# Helix against helix, strand against strand: a minibinder for a halobacterial output domain

The surface this binder covers, on a halobacterial output domain-containing protein from Haladaptatus, has two neighbouring parts: a largely nonpolar helical face and the exposed edge of a β-strand. An 80-residue minibinder lays its helix 3 across the first and runs its strand 3 along the second.

Target: MSSEKYLKPIQVTENDTADANGVRTSYLYDISSYITQGNTCMGIVAALASRSRQSELDLPPLGRVIDAGALDRLIEQQIVGDQQNPVSVTFPYEIYLITVSGNGTALIRT

Starting binder: SEEKKKIIIKYIVKGKEKEIVLEATKKEFKDPEKQIKKVEKQGEAQGLSKEQLEPILSKLRLALKLGLDDIKININLDEN

In silico complex, binder last:
Amino acid sequence: MSSEKYLKPIQVTENDTADANGVRTSYLYDISSYITQGNTCMGIVAALASRSRQSELDLPPLGRVIDAGALDRLIEQQIVGDQQNPVSVTFPYEIYLITVSGNGTALIRT
Amino acid sequence: SEEKKKIIIKYIVKGKEKEIVLEATKKEFKDPEKQIKKVEKQGEAQGLSKEQLEPILSKLRLALKLGLDDIKININLDEN
Repeated sequence: MSSEKYLKPIQVTENDTADANGVRTSYLYDISSYITQGNTCMGIVAALASRSRQSELDLPPLGRVIDAGALDRLIEQQIVGDQQNPVSVTFPYEIYLITVSGNGTALIRT
Repeated sequence: SEEKKKIIIKYIVKGKEKEIVLEATKKEFKDPEKQIKKVEKQGEAQGLSKEQLEPILSKLRLALKLGLDDIKININLDEN
């Protein structure tokens, strides 16, 4: 299994580059295959590795900032349950703000 | 010395973003029915109907039962 394989974002938005603190960007990734396998957290890790161009092994543990198993179950419940009012969950991780949606996406913002 | 935790519920209704903030200690979050009642009262004060509150309370109850905190739950009440 190649450790250099990154996900391709399905949407990239860049706002303005005038801020010395960095460009306000968002990268949207399709992680639906991970969610359907019951492993939303690995999908988020793959998206983060792709966004930061790091190995997944070098990322600080996701479990430091959120209960990964609880997040998996919450997102899984959305897929099988209430489809008329889709839900997503937003939490901070390092310099990023991560939104994971039951519709199969992870949004990585800075 | 007790640390406060948050669950922020951001919702969209009639194209407008609104939020309900639930802030409590970790211990208080282990009583989901009290927290549910707090959010229900806030939603009613913001003008939400029973039908609009149901998806909010349902997802909050699940998050609380699972022990999640320090998150934002986003719900679009306009989308079908």

At the outset, binder L62, L66 and L68 gather around target I66, A70, R73 and L74, while binder K72 and N74 form backbone hydrogen bonds with target T90 and S88. All structures and effects described here come from computation, with no experiment behind them. Each variant is made from, and compared with, the best design so far, called the baseline.

## Helix 3 and its neighbouring loops

The first mutation is S58E, at a helix 3 serine with no lasting contact with the target. Predicted affinity increases, and the variant becomes the baseline. The glutamate finds no regular partner either, although binder K59 now reaches target Q78. Glutamate favors helices more than serine does, so it may steady this part of the binder.

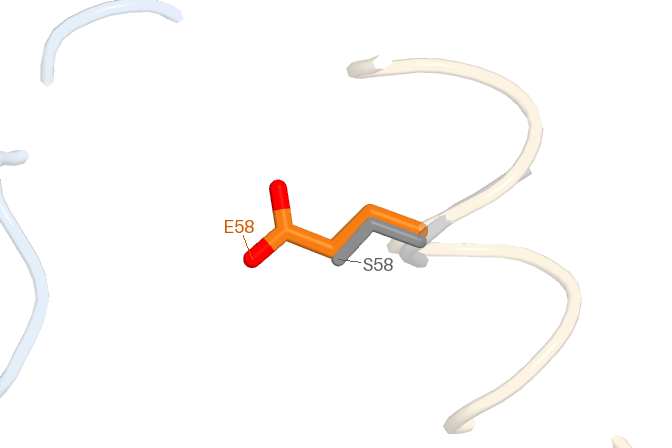
S58E, with no target residue near enough to draw; close-ups show the old side chain in gray, the new one in orange and target residues in blue. Each close-up shows one of several predicted models, with close polar atoms joined by dashes; some don't hold up in repeat predictions, and the text doesn't count them.

Next door, K59D replaces the lysine that lies against target Q78 and V87. The result is a much poorer predicted binder, which cannot be placed reliably on the target. Lysine's long hydrocarbon stem can cover a valine, whereas aspartate is short and would probably bring its charge too close to nonpolar surface.

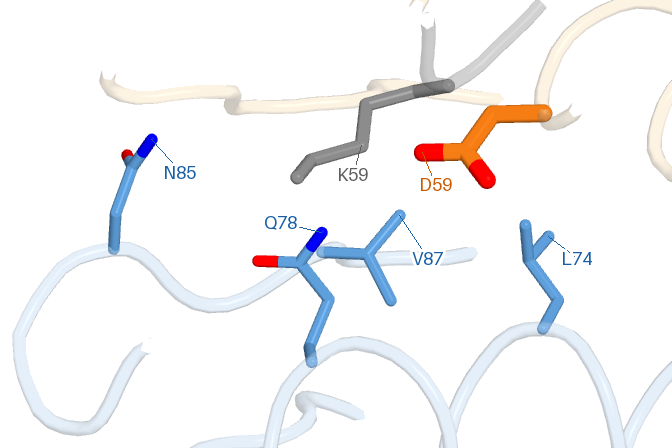
K59D beside target L74, Q78, N85 and V87.

K59M/E79L/N80P changes the same lysine along with two tail residues that graze target Q84 and N85, and in E79's case P86. Predicted affinity decreases. M59 meets target L74, Q77 and V87, but the tail loses touch and the binder shifts, bringing its K65 near the like charge of target R73. Either change could contribute, so methionine cannot be judged separately.

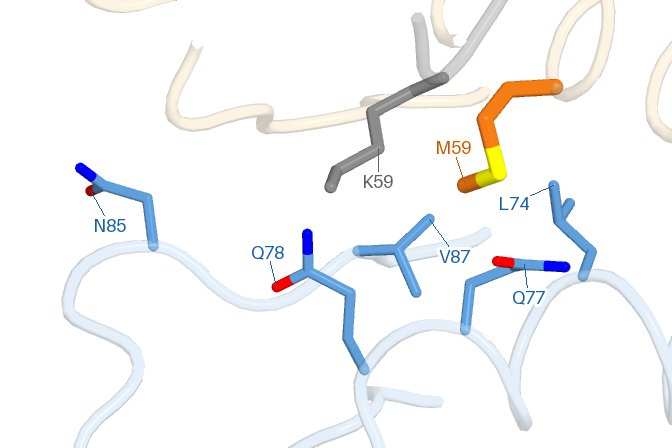
K59M among target L74, Q77, Q78, N85 and V87.

K59D/L66I/L68K pairs the aspartate with mutations at two leucines: L66 rests on target A70, R73 and L74, and L68 on target I66, A70 and L74. Predicted affinity falls steeply, and the binding mode becomes uncertain. A lysine would seem ill suited to this greasy patch, but K59D is very damaging even alone, so the other two mutations remain hard to assess.

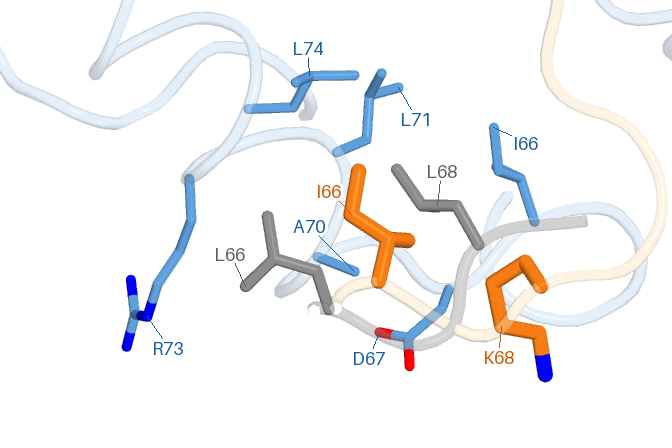
L66I and L68K laid onto the earlier pose, near target I66, D67, A70, L71, R73 and L74.

## Along the strand edge

N74Q lengthens a strand 3 asparagine that pairs with the backbone of target S88 and also hydrogen-bonds to target S88 and T90. This variant is a poorer predicted binder. Q74 only brushes target P86, V87 and S88, the hydrogen bonds are gone, and binder K59 loses target V87. The extra methylene probably carries the amide past its partners in this arrangement.

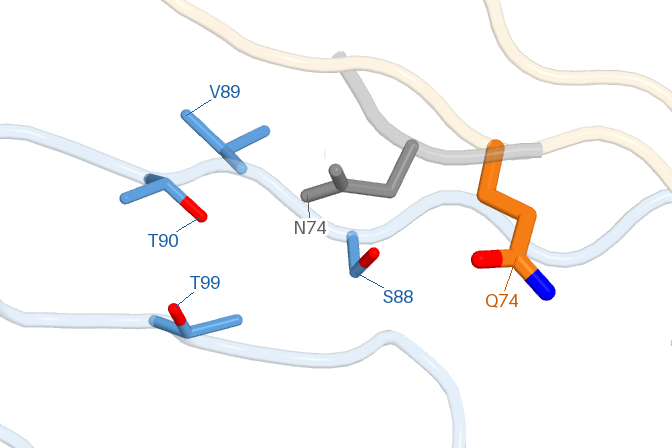
N74Q with target S88, V89, T90 and T99.

In A63L/I71L/L77Y, the best-connected residue is I71, which sits against target I66 and V89; A63 and L77 just reach target L74 and N85, respectively. Predicted affinity decreases sharply, with no dependable model of the complex. A larger residue at 63 could crowd the interface, and leucine suits a strand less well than isoleucine, but these effects cannot be separated.

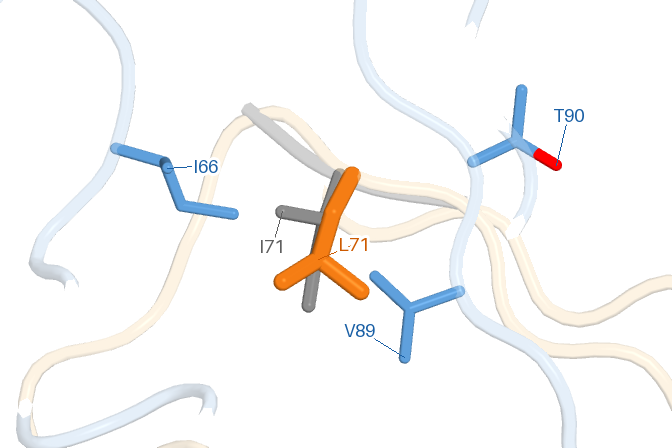
I71L laid onto the earlier pose, beside target I66, V89 and T90.

D70L puts a hydrocarbon at the start of strand 3, where aspartate lightly touches target F91. It yields a poorer predicted binder. The leucine merely skims target T90, and the binder moves, so that its L66 trades target R73 and L74 for L71. The added nonpolar surface apparently finds little to cover.

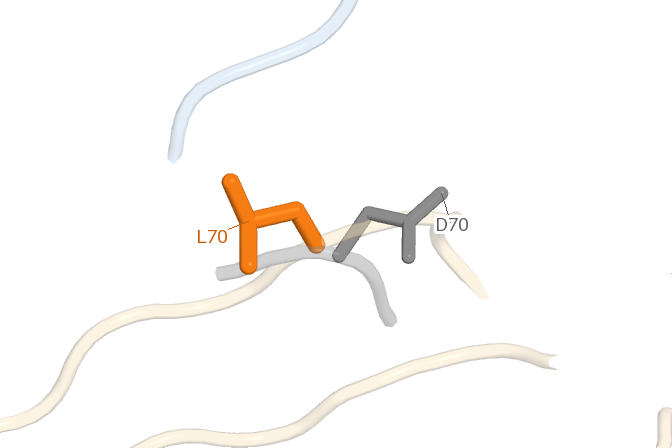
D70L, with the old binder laid onto the new pose and no target residue in drawing range.

L68H/K72H/L77H introduces histidines at the loop leucine on the helical patch, the lysine paired with target T90, and the leucine grazing target N85. Predicted affinity decreases, and where the binder sits is left in doubt. A polar ring may be a poor substitute for leucine against target I66, A70 and L74, though no histidine is tested alone.

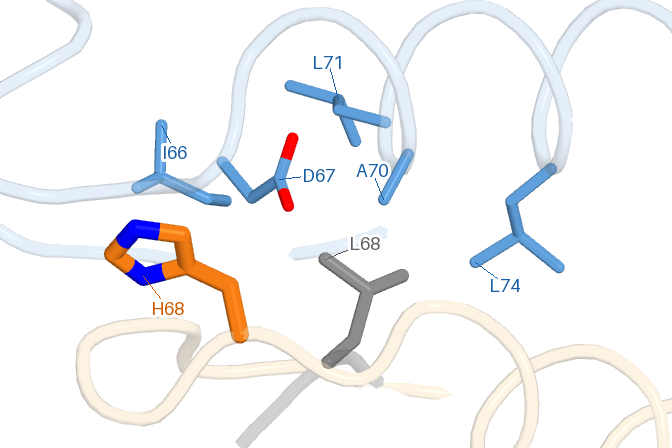
L68H laid onto the earlier pose, near target I66, D67, A70, L71 and L74.

I75N/N76F/N80I alters the other end of the strand. I75 covers target V87, N76 has a hydrogen bond between its backbone and target N85, and N80 lies loosely by target Q84 and N85. This is a far poorer predicted binder, with no trustworthy placement. Strand side chains point in alternating directions, and swapping the polar and nonpolar positions plausibly strips V87 of its nonpolar cover.

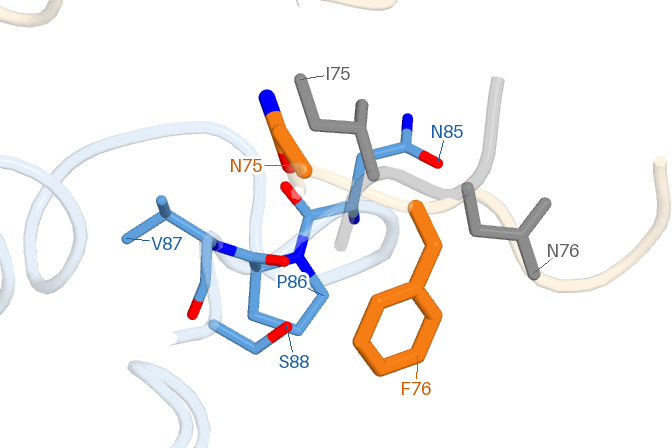
N76F and I75N along target N85, P86, V87 and S88.

## The connecting loop and the binder's sheet

P55K/L68P/I75F touches three separate spots: the helix 3 proline against target N85, the loop leucine on target I66, A70 and L74, and the isoleucine over target V87. Predicted affinity increases, and all three mutations enter the baseline. K55 has no consistent partner, P68 meets target V65, and F75 keeps hold of target V87. The binder settles differently, with its I12 reaching target N85 and its L62 adding target A70 and R73. A stiffer loop and a broader side chain at 75 might favor this fit, but the gain belongs to the trio.

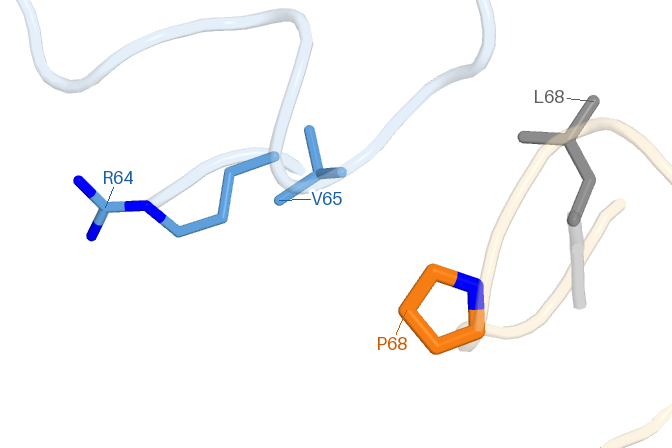
L68P near target R64 and V65, with the old binder laid onto the new pose.

P68Y then replaces the proline that touches target V65. The variant is a much poorer predicted binder. Yet tyrosine makes more contacts, reaching target V65, F91 and P92 and hydrogen-bonding to the P92 backbone. Those contacts do not explain the loss; perhaps the loop needs proline's constraint or accommodates a large ring badly.

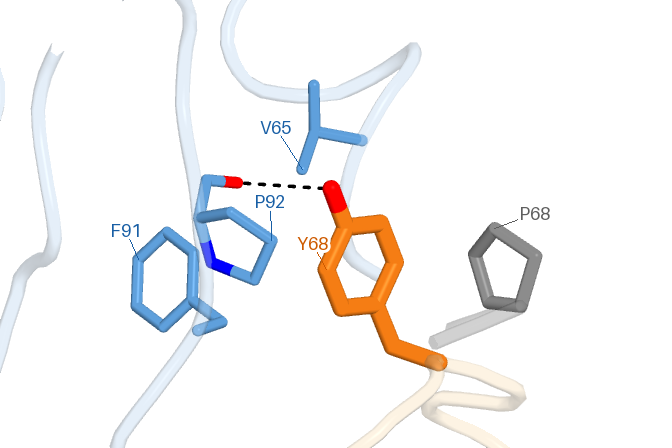
P68Y with target V65, F91 and P92, the old binder laid onto the new pose.

I8T changes a strand 1 isoleucine that has no regular contact with the target. It gives a better predicted binder and is carried forward. Threonine also stays clear of the target, while binder L66 loses target L74 and binder P68 loses target V65. The contacts offer no explanation, and any benefit presumably acts through the binder's own fold.

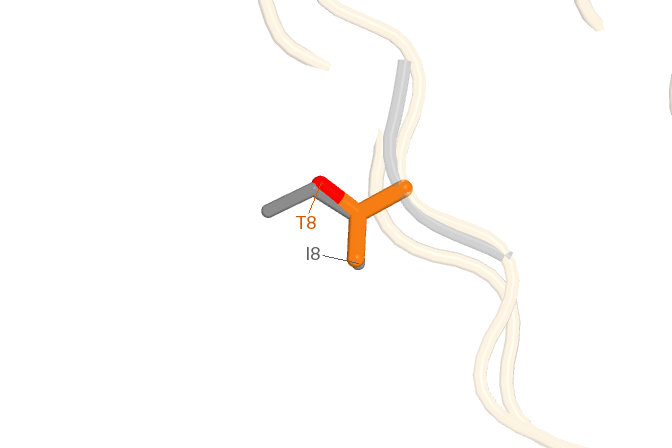
I8T, with no target residue close enough to show.

## The tail, the rim and the central contacts

N80R puts arginine at the last residue, which in this baseline has no lasting target contact. Predicted affinity is essentially unchanged, so the baseline stays. R80 grazes target G81, and binder N76 and E79 both engage target D82. Contacts made by a presumably mobile tail seem to be worth little.

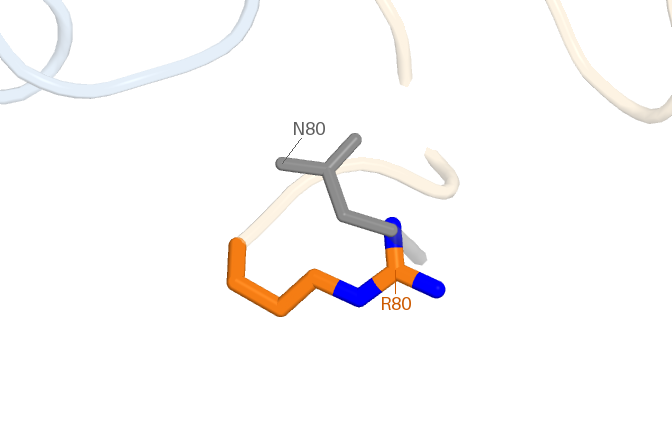
N80R, with the old binder laid onto the new pose and no target residue near enough to draw.

I12Y/K72D/F75Y changes the binder residues that touch target N85, pair with target T90 and cover target V87, respectively. A large decrease in predicted affinity follows. Y12 loses N85, but D72 retains the backbone pairing and Y75 still lies on V87. Aspartate's low strand propensity or a poorly accommodated hydroxyl could be responsible, as could the lost contact.

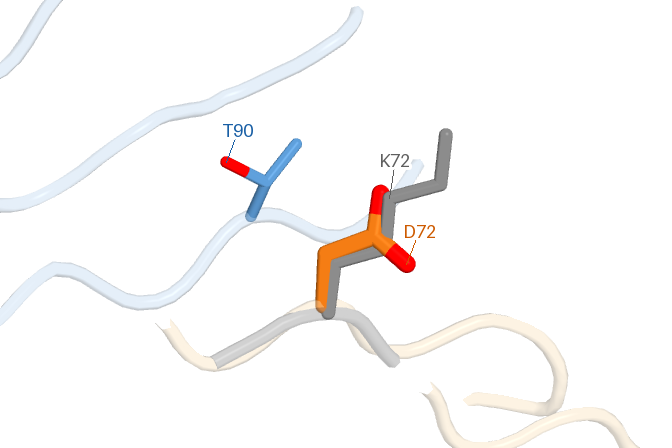
K72D opposite target T90.

E58T/L66Y/N74W spans both halves of the interface. In the current baseline, E58 hydrogen-bonds to target Q77, and N74 pairs with target S88. L66 nestles against target I66, A70 and L71 while forming a backbone hydrogen bond with target D67. The combination is a far poorer predicted binder, and its position on the target is unresolved. Two bulky rings may be too much for the close fit, and threonine is probably too short to reach Q77.

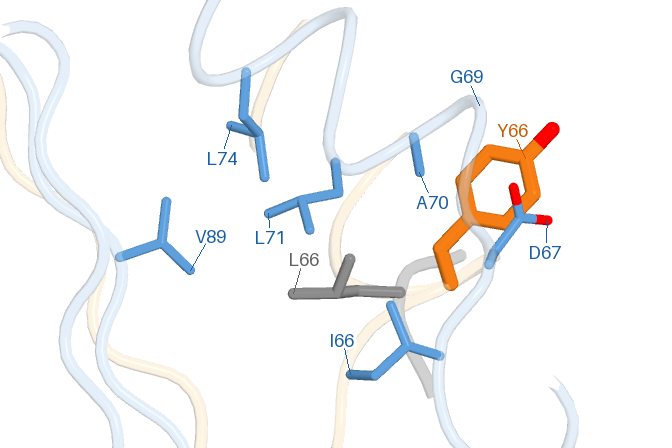
L66Y laid onto the earlier pose, among target I66, D67, G69, A70, L71, L74 and V89.

N74Q/F75I/N80L mutates the asparagine paired with target S88, the phenylalanine on target V87 and the free tail end. Predicted affinity holds about level, and the mutations are not kept. Q74 preserves the backbone pairing, I75 only grazes V87, L80 stays unengaged, and binder L66 regains target L74. N74 now contributes only its backbone, which may be why glutamine is tolerated here after costing predicted affinity earlier.

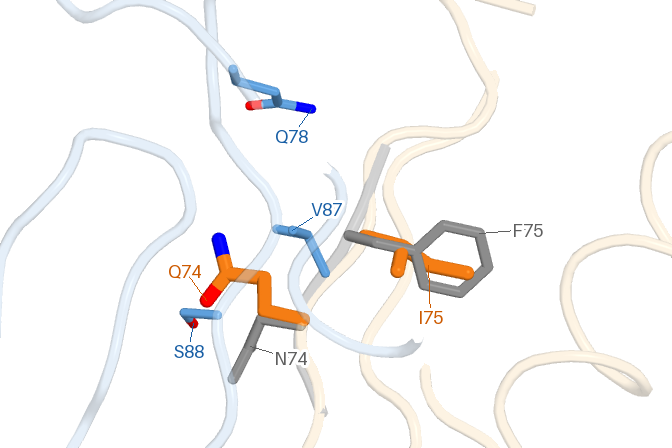
N74Q and F75I beside target Q78, V87 and S88.

E58P/L66Y/N74H returns to the residues that hydrogen-bond to target Q77, fill the patch by target A70 and pair with target S88. Predicted affinity decreases. H74 keeps the pairing and adds a hydrogen bond to S88, but the binder shifts: P58 gives up Q77, and Y66 retains only A70, losing target I66, L71 and the D67 backbone bond. Both variants containing Y66 lose predicted affinity, which suggests leucine fits better, although proline could also disturb helix 3.

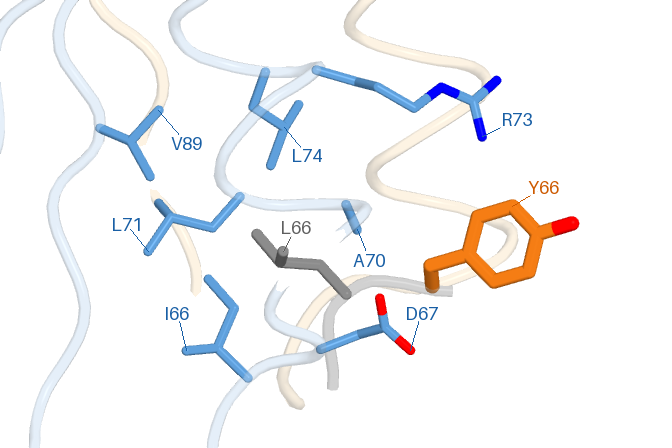
L66Y with target I66, D67, A70, L71, R73, L74 and V89.

N80F offers an aromatic ring in place of the unengaged terminal asparagine. The variant is neither a better nor a poorer predicted binder, and the baseline stands. Phenylalanine finds no lasting partner, so it likely remains in solvent.

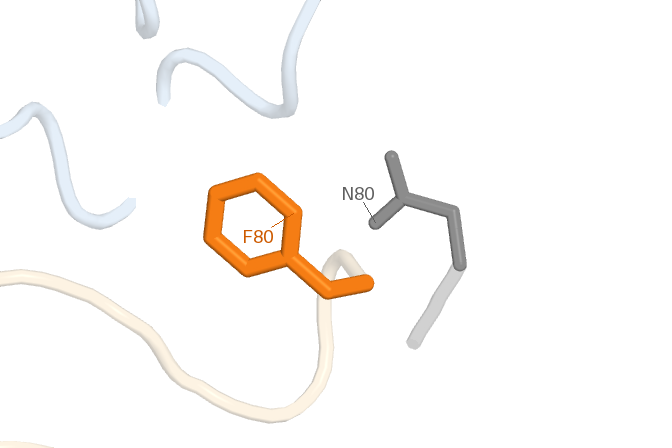
N80F, with the old binder laid onto the new pose and no target residue in range.

D70E extends the aspartate that now rests against target P92. There is no appreciable change in predicted affinity, and D70 is retained. Glutamate keeps the P92 contact, while binder I12 loses target N85. This rim position seems to accept either acidic side chain.

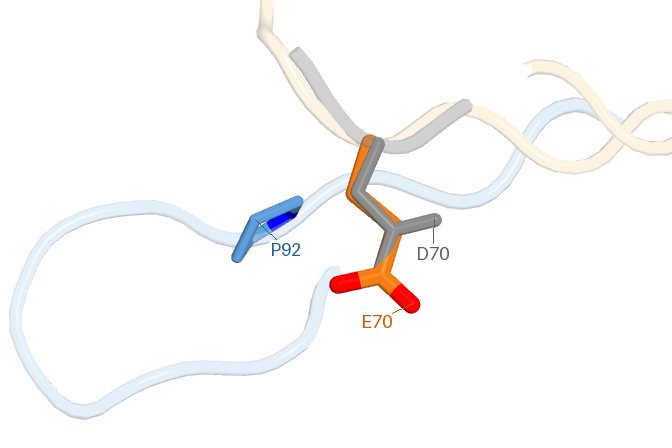
D70E next to target P92.

## What this target wants

The best design carries I8T/P55K/S58E/L68P/I75F. It is a far better predicted binder than the start, and its interface is modelled with confidence.

Final binder: SEEKKKITIKYIVKGKEKEIVLEATKKEFKDPEKQIKKVEKQGEAQGLSKEQLEKILEKLRLALKLGPDDIKINFNLDEN

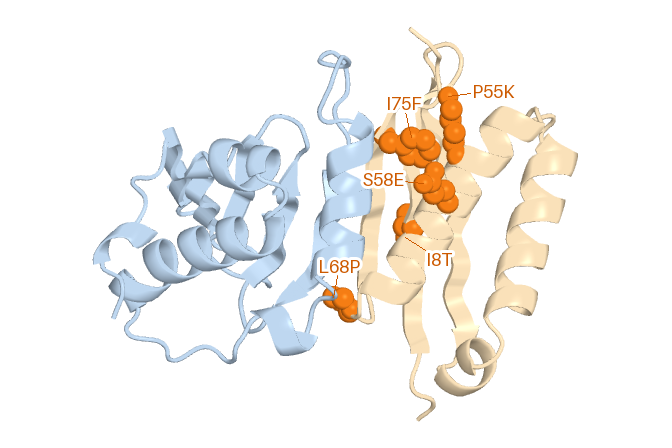
The final complex, with the target in pale blue, the binder in pale orange and the side chains that differ from the start as orange spheres.

On the helical face, the predictions favor aliphatic side chains of moderate size. Binder L62 covers target A70, R73 and L74, and binder L66 fits against target I66, A70 and L71, its backbone bonded to target D67. Beside them, binder K59 lays its long side chain on target L74, and binder E58 hydrogen-bonds to target Q77. In the loop, compact P68 ends up against target I66 and F91.

Along the strand edge, they favor backbone pairing from binder positions 72 and 74 to target T90 and S88, with nonpolar residues on the alternate face: binder I73 on target L74 and binder F75 on target V87. An acidic residue at 70 suits the rim by target P92. Away from the interface, threonine is favored over isoleucine at 8, while position 80 shows little preference among asparagine, arginine and phenylalanine.

The clearest things to avoid, each lowering predicted affinity on its own, are aspartate at 59, tyrosine at 68 and leucine at 70, along with glutamine at 74 when the asparagine side chain is making hydrogen bonds. Tyrosine at 66 and a reversed polar pattern at 75 and 76 also look unfavorable, though they appear only in combinations. Extra contacts alone do not ensure a better prediction on this surface, which appears to favor a snug helix and a well-paired strand.